# Varying a minibinder against dTTP/UTP pyrophosphatase

The target is dTTP/UTP pyrophosphatase from Gammaproteobacteria.

Target sequence: MQPIILASASPRRAELLRQLGLSFTTMALDIDETPGQGEAPADYVTRLAREKAVAGYELAGEAEALVLGSDTSVVLDDRILGKPHSREAAVAMLQDLSGRRHQVMTGVALAGAGICRVRLSVTEVSFRVLAPGEIQAYCDTGEPMDKAGGYGIQGKGGAFVRQIQGSYSAVVGLPLDITAELLADAGVPVWKYWIS

Starting binder: RRLHYTGAERVTLREYEQLVRRIARRLRETEGGEEAAEEFERMIEDDEELPYLEPEDRIGRALEILAIVRARQAERLRRRRGQ

In silico complex, binder last:
């Protein structure tokens, strides 16, 4: 099996990739995540996923490596809700999401010699109406601060989610369906390693 | 709108060219990197397939060229250290 590298520092993405039963290593990258002028959210997440995968391949320096890159954005009314920079920003984000549907867009890219493939997953997430007291309490936990949109579906923020339409693993940070397809197309059909 | 979207990624020629320049720059920062970067840039310029590929398909080819250049770079460094 070719070396597989996850070009992400996210423990959530590493755990998700581990669920596929593959051996891989991780790599932290420092790339410019500034959105382009007028760049649509879908274009932004797919571009960042590609840039992470390509940069990871460059840094690894192994000709046979396959490098996964990924990027996730929470999108409300075509606006990207990034990671909150303050408690007050986290409160404002949750107030905006309360009682509404939003999108979680995750780009996934695979880079290798002769390979650069990028896919997009779009999941619709519906929040119930949130009481002001529960927004304040949630933000006091600190859970919002390292999460796009100011919430995590796997954590206490899961209590806000009424419904999802799409991929749960994409909302967490890595769509396992698309990841498996990308790897299979590159000659690593993940299921062959489950029972070998 | 689709709830689970898997559409193909489009890349502009400008984006491709910026990526190629970035690869060359990073290569220059490695041991033996100036010669390697010049070789990379020449191979990109001279490649017979790249002009016929859409920009999004050029990136994979450029990574293939990078792998060749890196293998040659590593061989040159081994020979210098073996002497």
């Amino acid at each position: 099996m070719q070396p597989i590298i996850l070009a992400s520092a996210s423990p959530r993405r590493a755990e998700l990739l581990r669920q596929l039963g593959l051996s891989f290593t991780t790599m932290a990258l420092d790339i410019d995540e500034t959105p382009g002028q007028g760049e649509a959210p879908a274009d932004y997440v797919t571009r960042l996923a590609r840039e992470k995968a390509v940069a990871g391949y460059e840094l690894a320096g192994e000709a046979e490596a396959l490098v996964l890159g990924s990027d996730t954005s929470v999108v409300l009314d075509d606006r990207i809700l990034g990671k909150p920079h303050s408690r007050e920003a986290a409160v404002a984000m949750l107030q905006d999401l309360s009682g509404r549907r939003h999108q979680v867009m995750t780009g996934v890219a695979l880079a290798g010699a002769g390979i650069c493939r990028v896919r997009l997953s779009v999941t619709e997430v519906s929040f119930r109406v949130l009481a002001p007291g529960e927004i304040q309490a949630y933000c006091d936990t600190g859970e919002p601060m390292d999460k796009a949109g100011g919430y995590g579906i796997q954590g206490k923020g899961g209590a806000f989610v009424r419904q999802i339409q799409g991929s749960y693993s994409a909302v967490v940070g890595l769509p396992l369906d698309i990841t498996a397809e990308l790897l299979a197309d590159a000659g690593v059909p993940v299921w062959k390693y489950w029972i070998s | 709108r689709r709830l689970h979207y898997t559409g193909a990624e489009r890349v502009t020629l400008r984006e491709y060219e910026q990526l190629v320049r970035r690869i060359a720059r990073r290569l220059r920062e490695t041991e033996g990197g100036e010669e390697a970067a010049e070789e990379f840039e020449r191979m990109i310029e001279d490649d017979e397939e790249l002009p016929y590929l859409e920009p999004e398909d050029r990136i994979g080819r450029a990574l293939e060229i990078l792998a060749i250049v890196r293998a040659r770079q590593a061989e040159r460094l081994r020979r210098r250290r073996g002497q």

All structures and outcomes here are computed predictions, not laboratory measurements.

## 1. G60→V

Binder G60, in helix 3, makes a backbone-to-backbone hydrogen bond with target G114. With G60→V, the binder likely ranks far below the running best, which is the starting design. Valine rests against G114 without that bond, the binder shifts, and its L63 leaves target Y57 and G112. There seems to be too little room for a side chain.

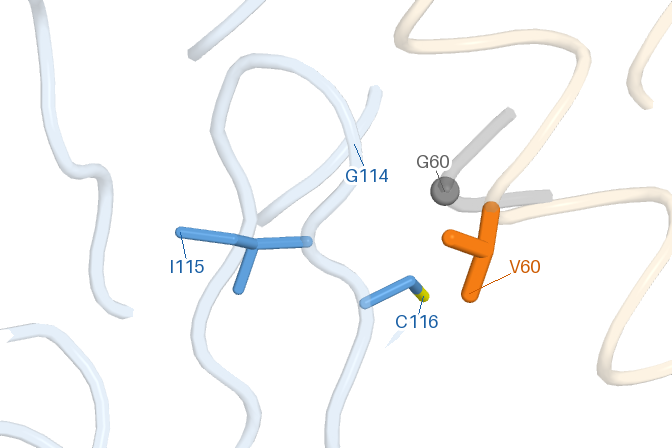
G60→V beside target G114, I115 and C116, with the old side chain gray, the new one orange and target residues blue. Here and below, any dashes link polar atoms that lie close in one sampled model; the text goes by what most predictions agree on, which may be fewer bonds.

## 2. E15→Q

Binder E15, in helix 1, only grazes target R47. Introducing E15→Q has little effect on predicted binding. Glutamine brushes target R47 and R50, so neither side chain appears to contribute much in this pose.

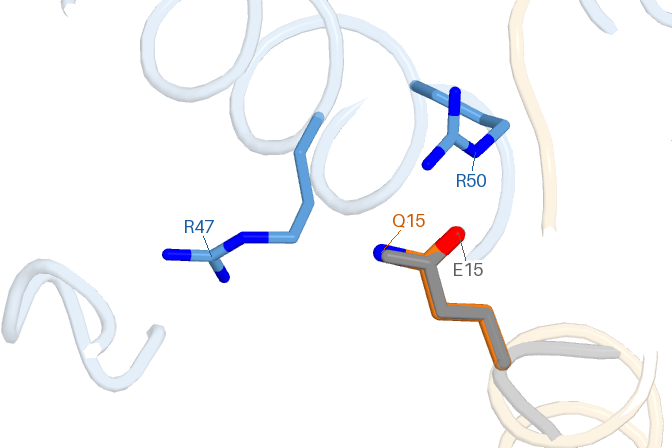
E15→Q near target R47 and R50.

## 3. L63→F

Binder L63, in helix 3, nestles against target V54, Y57 and G112. The candidate carrying L63→F is predicted to underperform the running best. Phenylalanine meets the same three residues, so its bulkier ring may simply fit this spot less well.

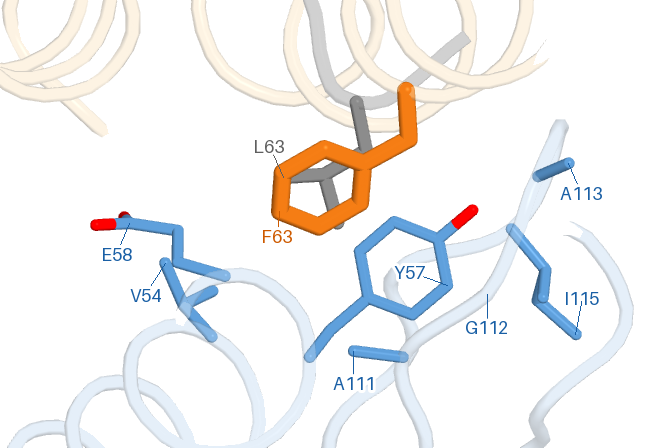
L63→F among target V54, Y57 and G112.

## 4. R70→Y

Binder R70, in helix 3, hydrogen-bonds to the backbone of target E58. The complex bearing R70→Y is likely about as tight as with the running best. Tyrosine keeps the bond and adds packing against target Y57, G61, E62 and A63, to no evident benefit.

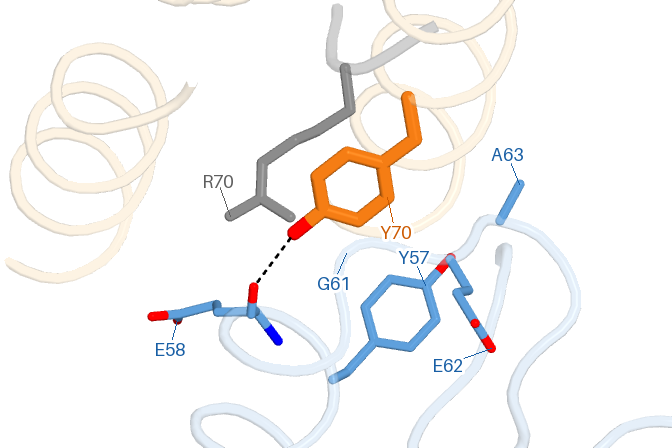
R70→Y with target Y57, E58, G61, E62 and A63.

## 5. L3→F

Binder L3, in the N-terminal loop, lies against target Q165. With L3→F, the binder likely ranks alongside the running best. The ring also reaches target G166, but that extra contact seems to matter little.

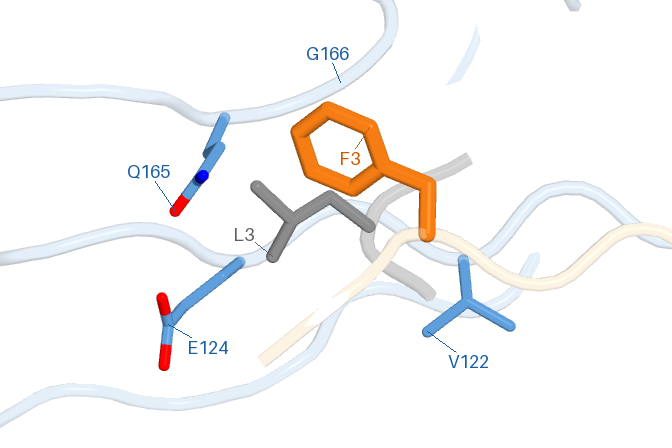
L3→F near target Q165 and G166.

## 6. R26→K

Binder R26, in helix 1, forms a salt bridge with target E58. R26→K leaves predicted binding essentially unchanged. The shorter lysine hardly reaches E58, suggesting that this particular bridge is dispensable.

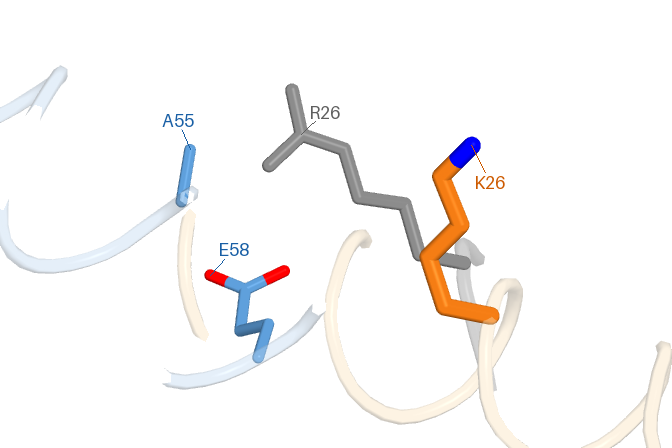
R26→K near target A55 and E58.

## 7. E15→I

Binder E15 still has just its glancing contact with target R47. The candidate carrying E15→I is predicted to outperform the running best, and the replacement is carried forward.

Isoleucine packs against target E51 and the pose shifts. Binder E56 gains salt bridges to target R50 and R117, and binder D57 gains one to R117. Meanwhile, binder Y5 and L63 lose contact with target L120 and V54, respectively. The benefit may owe more to the new charge pairs than to isoleucine's own packing.

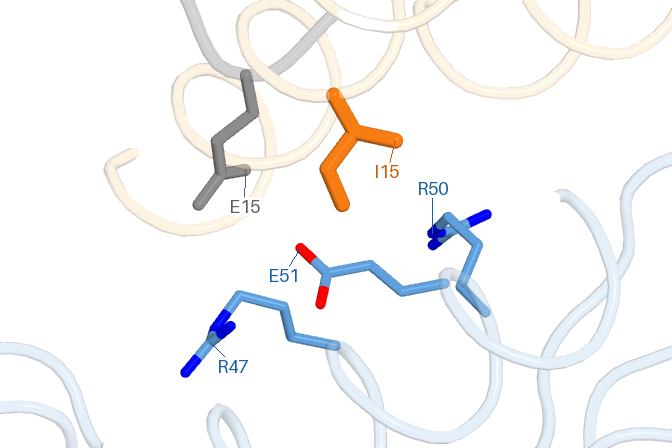
E15→I with target R47, R50 and E51.

## 8. V11→Q

Binder V11, in helix 1, now leans on target R47. The complex bearing V11→Q is likely no tighter or looser than the running best. Glutamine keeps that contact and hydrogen-bonds to target E39, perhaps merely trading a bond to water for one to protein.

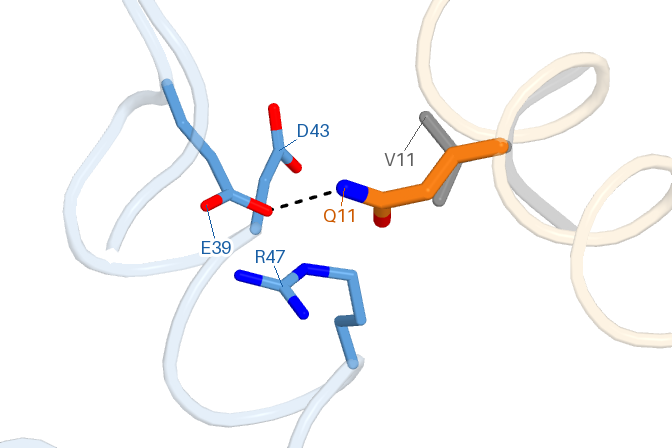
V11→Q with target E39, D43 and R47.

## 9. R2→K/V11→Q/E64→Q

In the binder, loop residue R2 has no lasting target contact, V11 touches target R47, and E64 in helix 3 touches target A113. With R2→K/V11→Q/E64→Q, the candidate likely ranks level with the running best. Both contacts persist, and Q11 again bonds to target E39. Binder E56 loses its bridge to target R117 without apparent net cost.

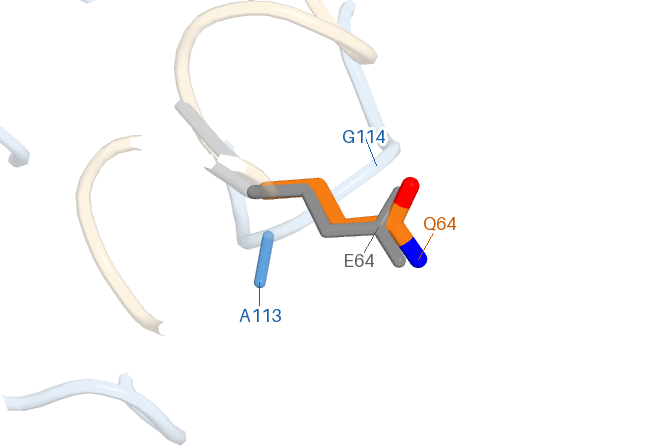
E64→Q beside target A113 and G114.

## 10. T12→Q/E56→M/G60→L

Binder T12, in helix 1, rests on target R50. In helix 3, E56 pairs with target R50 and R117, and G60 bonds to target G114. Introducing T12→Q/E56→M/G60→L severely impairs predicted binding. No reliable pose emerges. Lost charge pairing and crowding at position 60 are plausible causes, but their effects cannot be separated.

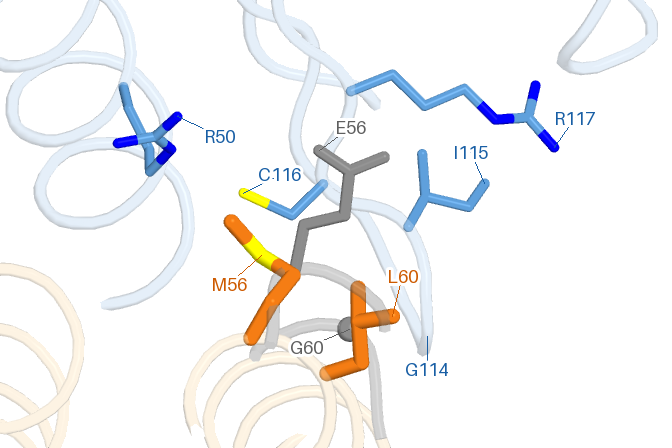
G60→L and E56→M with target R50, G114 and R117.

## 11. L19→K/R22→I/I23→H

Along binder helix 1, L19 covers target V54, while R22 and I23 lie against target E58, the arginine forming a salt bridge. The candidate carrying L19→K/R22→I/I23→H is predicted to fall far short of the running best. It cannot be placed on the target with confidence. Making two hydrophobic residues polar while removing a charge partner could spoil this face, though no single replacement can be blamed.

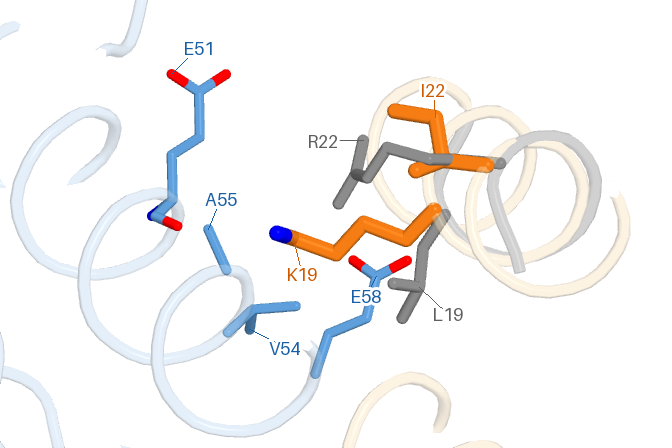
L19→K and R22→I laid onto the earlier design's pose, near target V54 and E58.

## 12. V11→E/I15→S/G60→T

Binder V11, I15 and G60 contact target R47, E51 and G114, respectively. The complex bearing V11→E/I15→S/G60→T is likely looser than with the running best.

S15 hydrogen-bonds to target E51, but E11 brings its negative charge close to target E39. T60 touches target G114 and I115 without the backbone bond, and both bridges to target R117 disappear. Repulsion and crowding may each contribute.

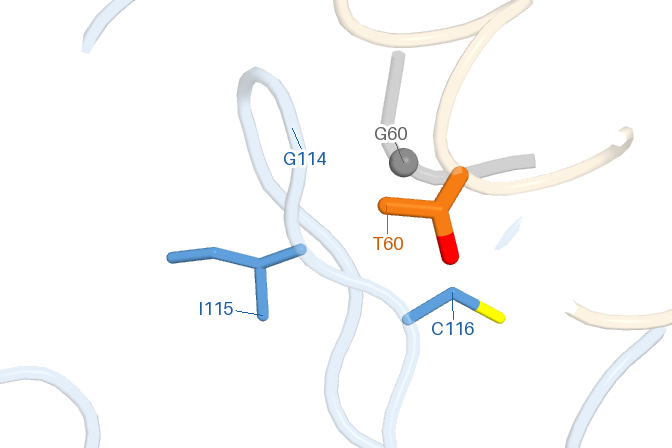
G60→T beside target G114, I115 and C116.

## 13. I23→R

Binder I23 packs against target E58. With I23→R, the binder likely ranks far below the running best. Arginine might seem a natural partner for glutamate, yet no dependable pose results. Isoleucine may provide hydrophobic packing that a long, charged side chain cannot.

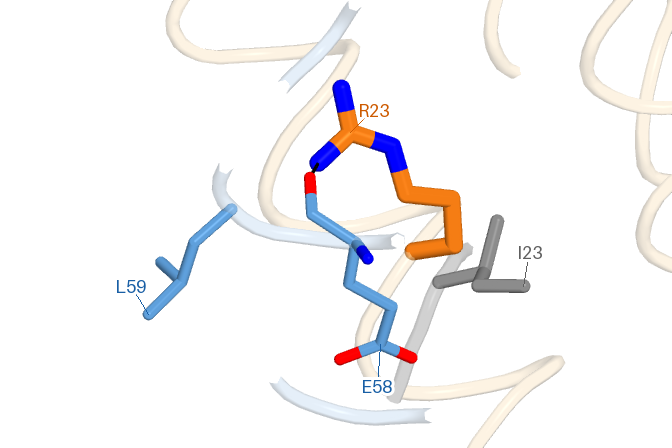
I23→R near target E58 and L59.

## 14. A8→E/I59→L/A67→M

Binder A8, in helix 1, skims target D43, while I59 and A67 in helix 3 sit against target C116 and A63, respectively. Introducing A8→E/I59→L/A67→M sharply weakens predicted binding.

E8 finds no stable partner, L59 stays on C116, and M67 additionally reaches target Y57 and G61. The bridges from binder R22 to target E58 and from binder E56 to target R50 are lost. The reshaped helix 3 face may seat poorly, although no replacement is tested alone.

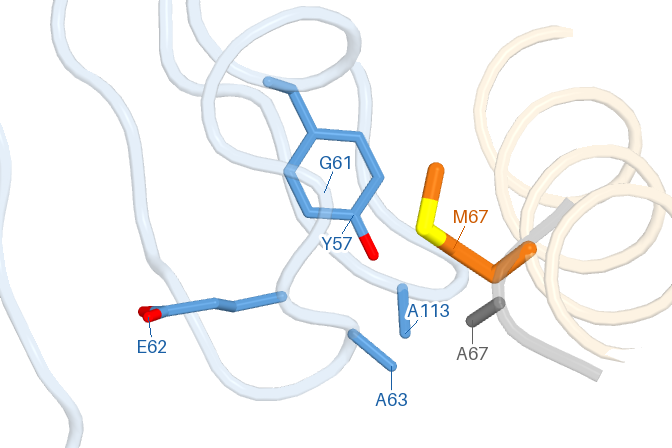
A67→M with target Y57, G61 and A63.

## 15. E56→V

Binder E56 bridges target R50 and R117. The candidate carrying E56→V is expected to underperform the running best by a wide margin. Valine makes only faint contact with target R50 and C116, and it cannot pair with either arginine, which probably explains the drop.

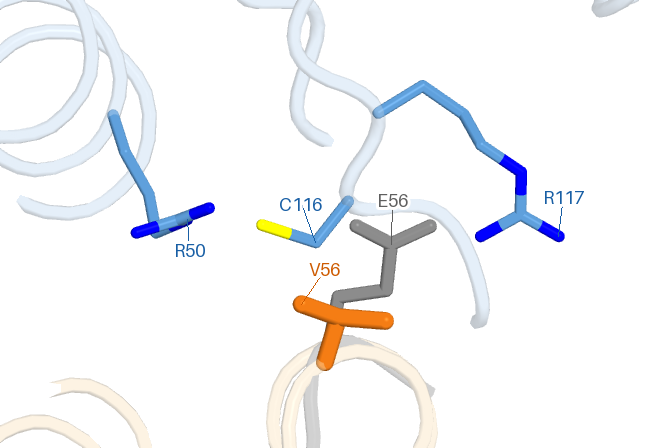
E56→V with target R50, C116 and R117.

## 16. T12→V

Binder T12 lies against target R50. The complex bearing T12→V is likely as tight as with the running best. The similarly shaped valine keeps that contact. Binder E56 again loses its bridge to target R117 without evident penalty, hinting that R50 is its more important partner.

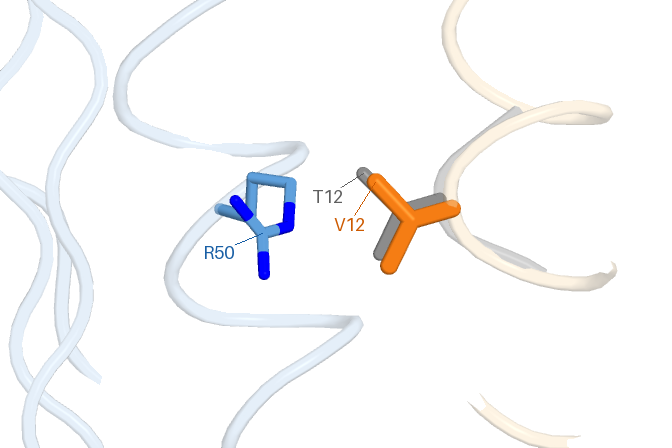
T12→V beside target R50.

## 17. V11→Q/T12→V/I15→E

Binder V11, T12 and I15 touch target R47, R50 and E51, respectively. With V11→Q/T12→V/I15→E, the binder likely ranks above the running best, and all three replacements are carried forward.

Q11 and V12 keep their positions' packing partners. The restored E15 now packs against target R47 and forms a salt bridge with R50, despite the like charge of target E51 nearby. Binder E56 loses target R117 but gains V118, and binder L63 regains target V54. V11→Q and T12→V each made little difference alongside I15, so the gain seems to depend on the combination.

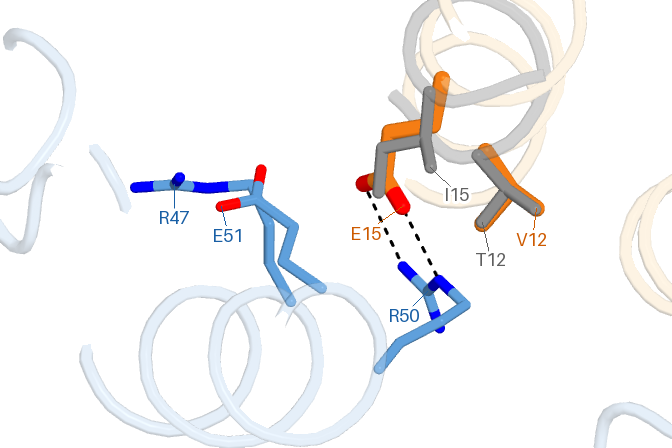
I15→E and T12→V with target R47, R50 and E51.

## 18. E41→L

Binder E41, in helix 2, makes no consistent contact with the target. The candidate carrying E41→L is predicted to match the running best and is not kept. Leucine finds no partner either, as expected away from the interface.

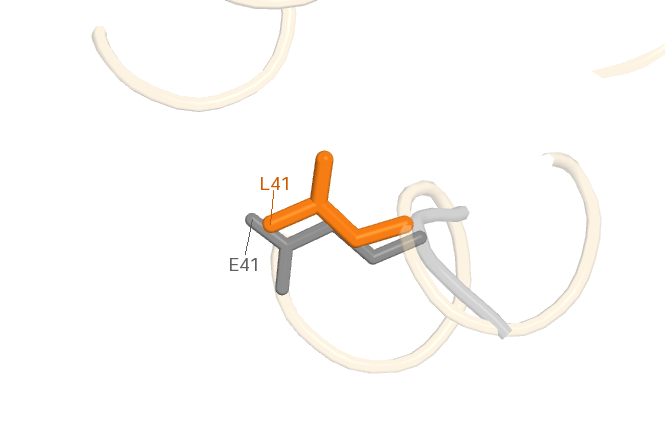
E41→L, with no target residue close enough to draw.

## What the predictions favor

Candidate 17 is the best overall. It differs from the start only by V11→Q/T12→V, yet is predicted to bind far better, with a confidently modelled interface.

Final binder: RRLHYTGAERQVLREYEQLVRRIARRLRETEGGEEAAEEFERMIEDDEELPYLEPEDRIGRALEILAIVRARQAERLRRRRGQ

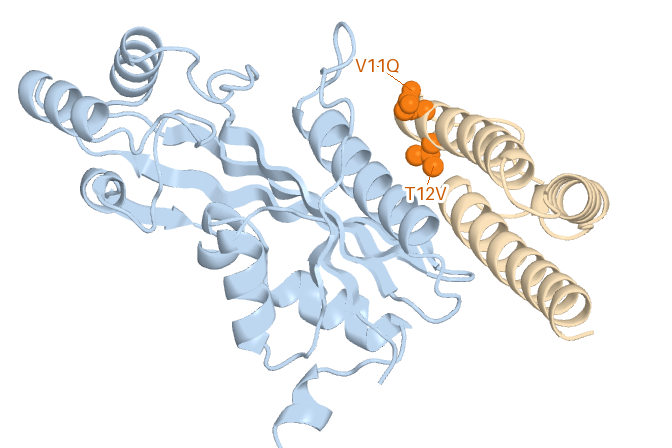
The final complex, with the target pale blue, the binder pale orange and side chains that differ from the start as orange spheres.

The predictions favor a binder that presents helices 1 and 3. On helix 3, glycine at 60 allows a backbone bond to target G114, leucine at 63 fits against target V54, Y57 and G112, and glutamate at 56 pairs with target R50. Binder I59 and A67 add packing, while position 70 accepts either arginine or tyrosine as a hydrogen-bond donor.

On helix 1, the favored set is Q11, V12 and E15 together, facing target R47 and R50. Further along, the predictions favor keeping hydrophobic I23 and, on less direct evidence, L19 against target V54 and positive R22 opposite target E58.

The changes to avoid are a side chain at binder position 60, a bulky ring at 63, arginine at 23 and loss of the acid at 56. Extra contacts at 3 or 70 bring no predicted gain.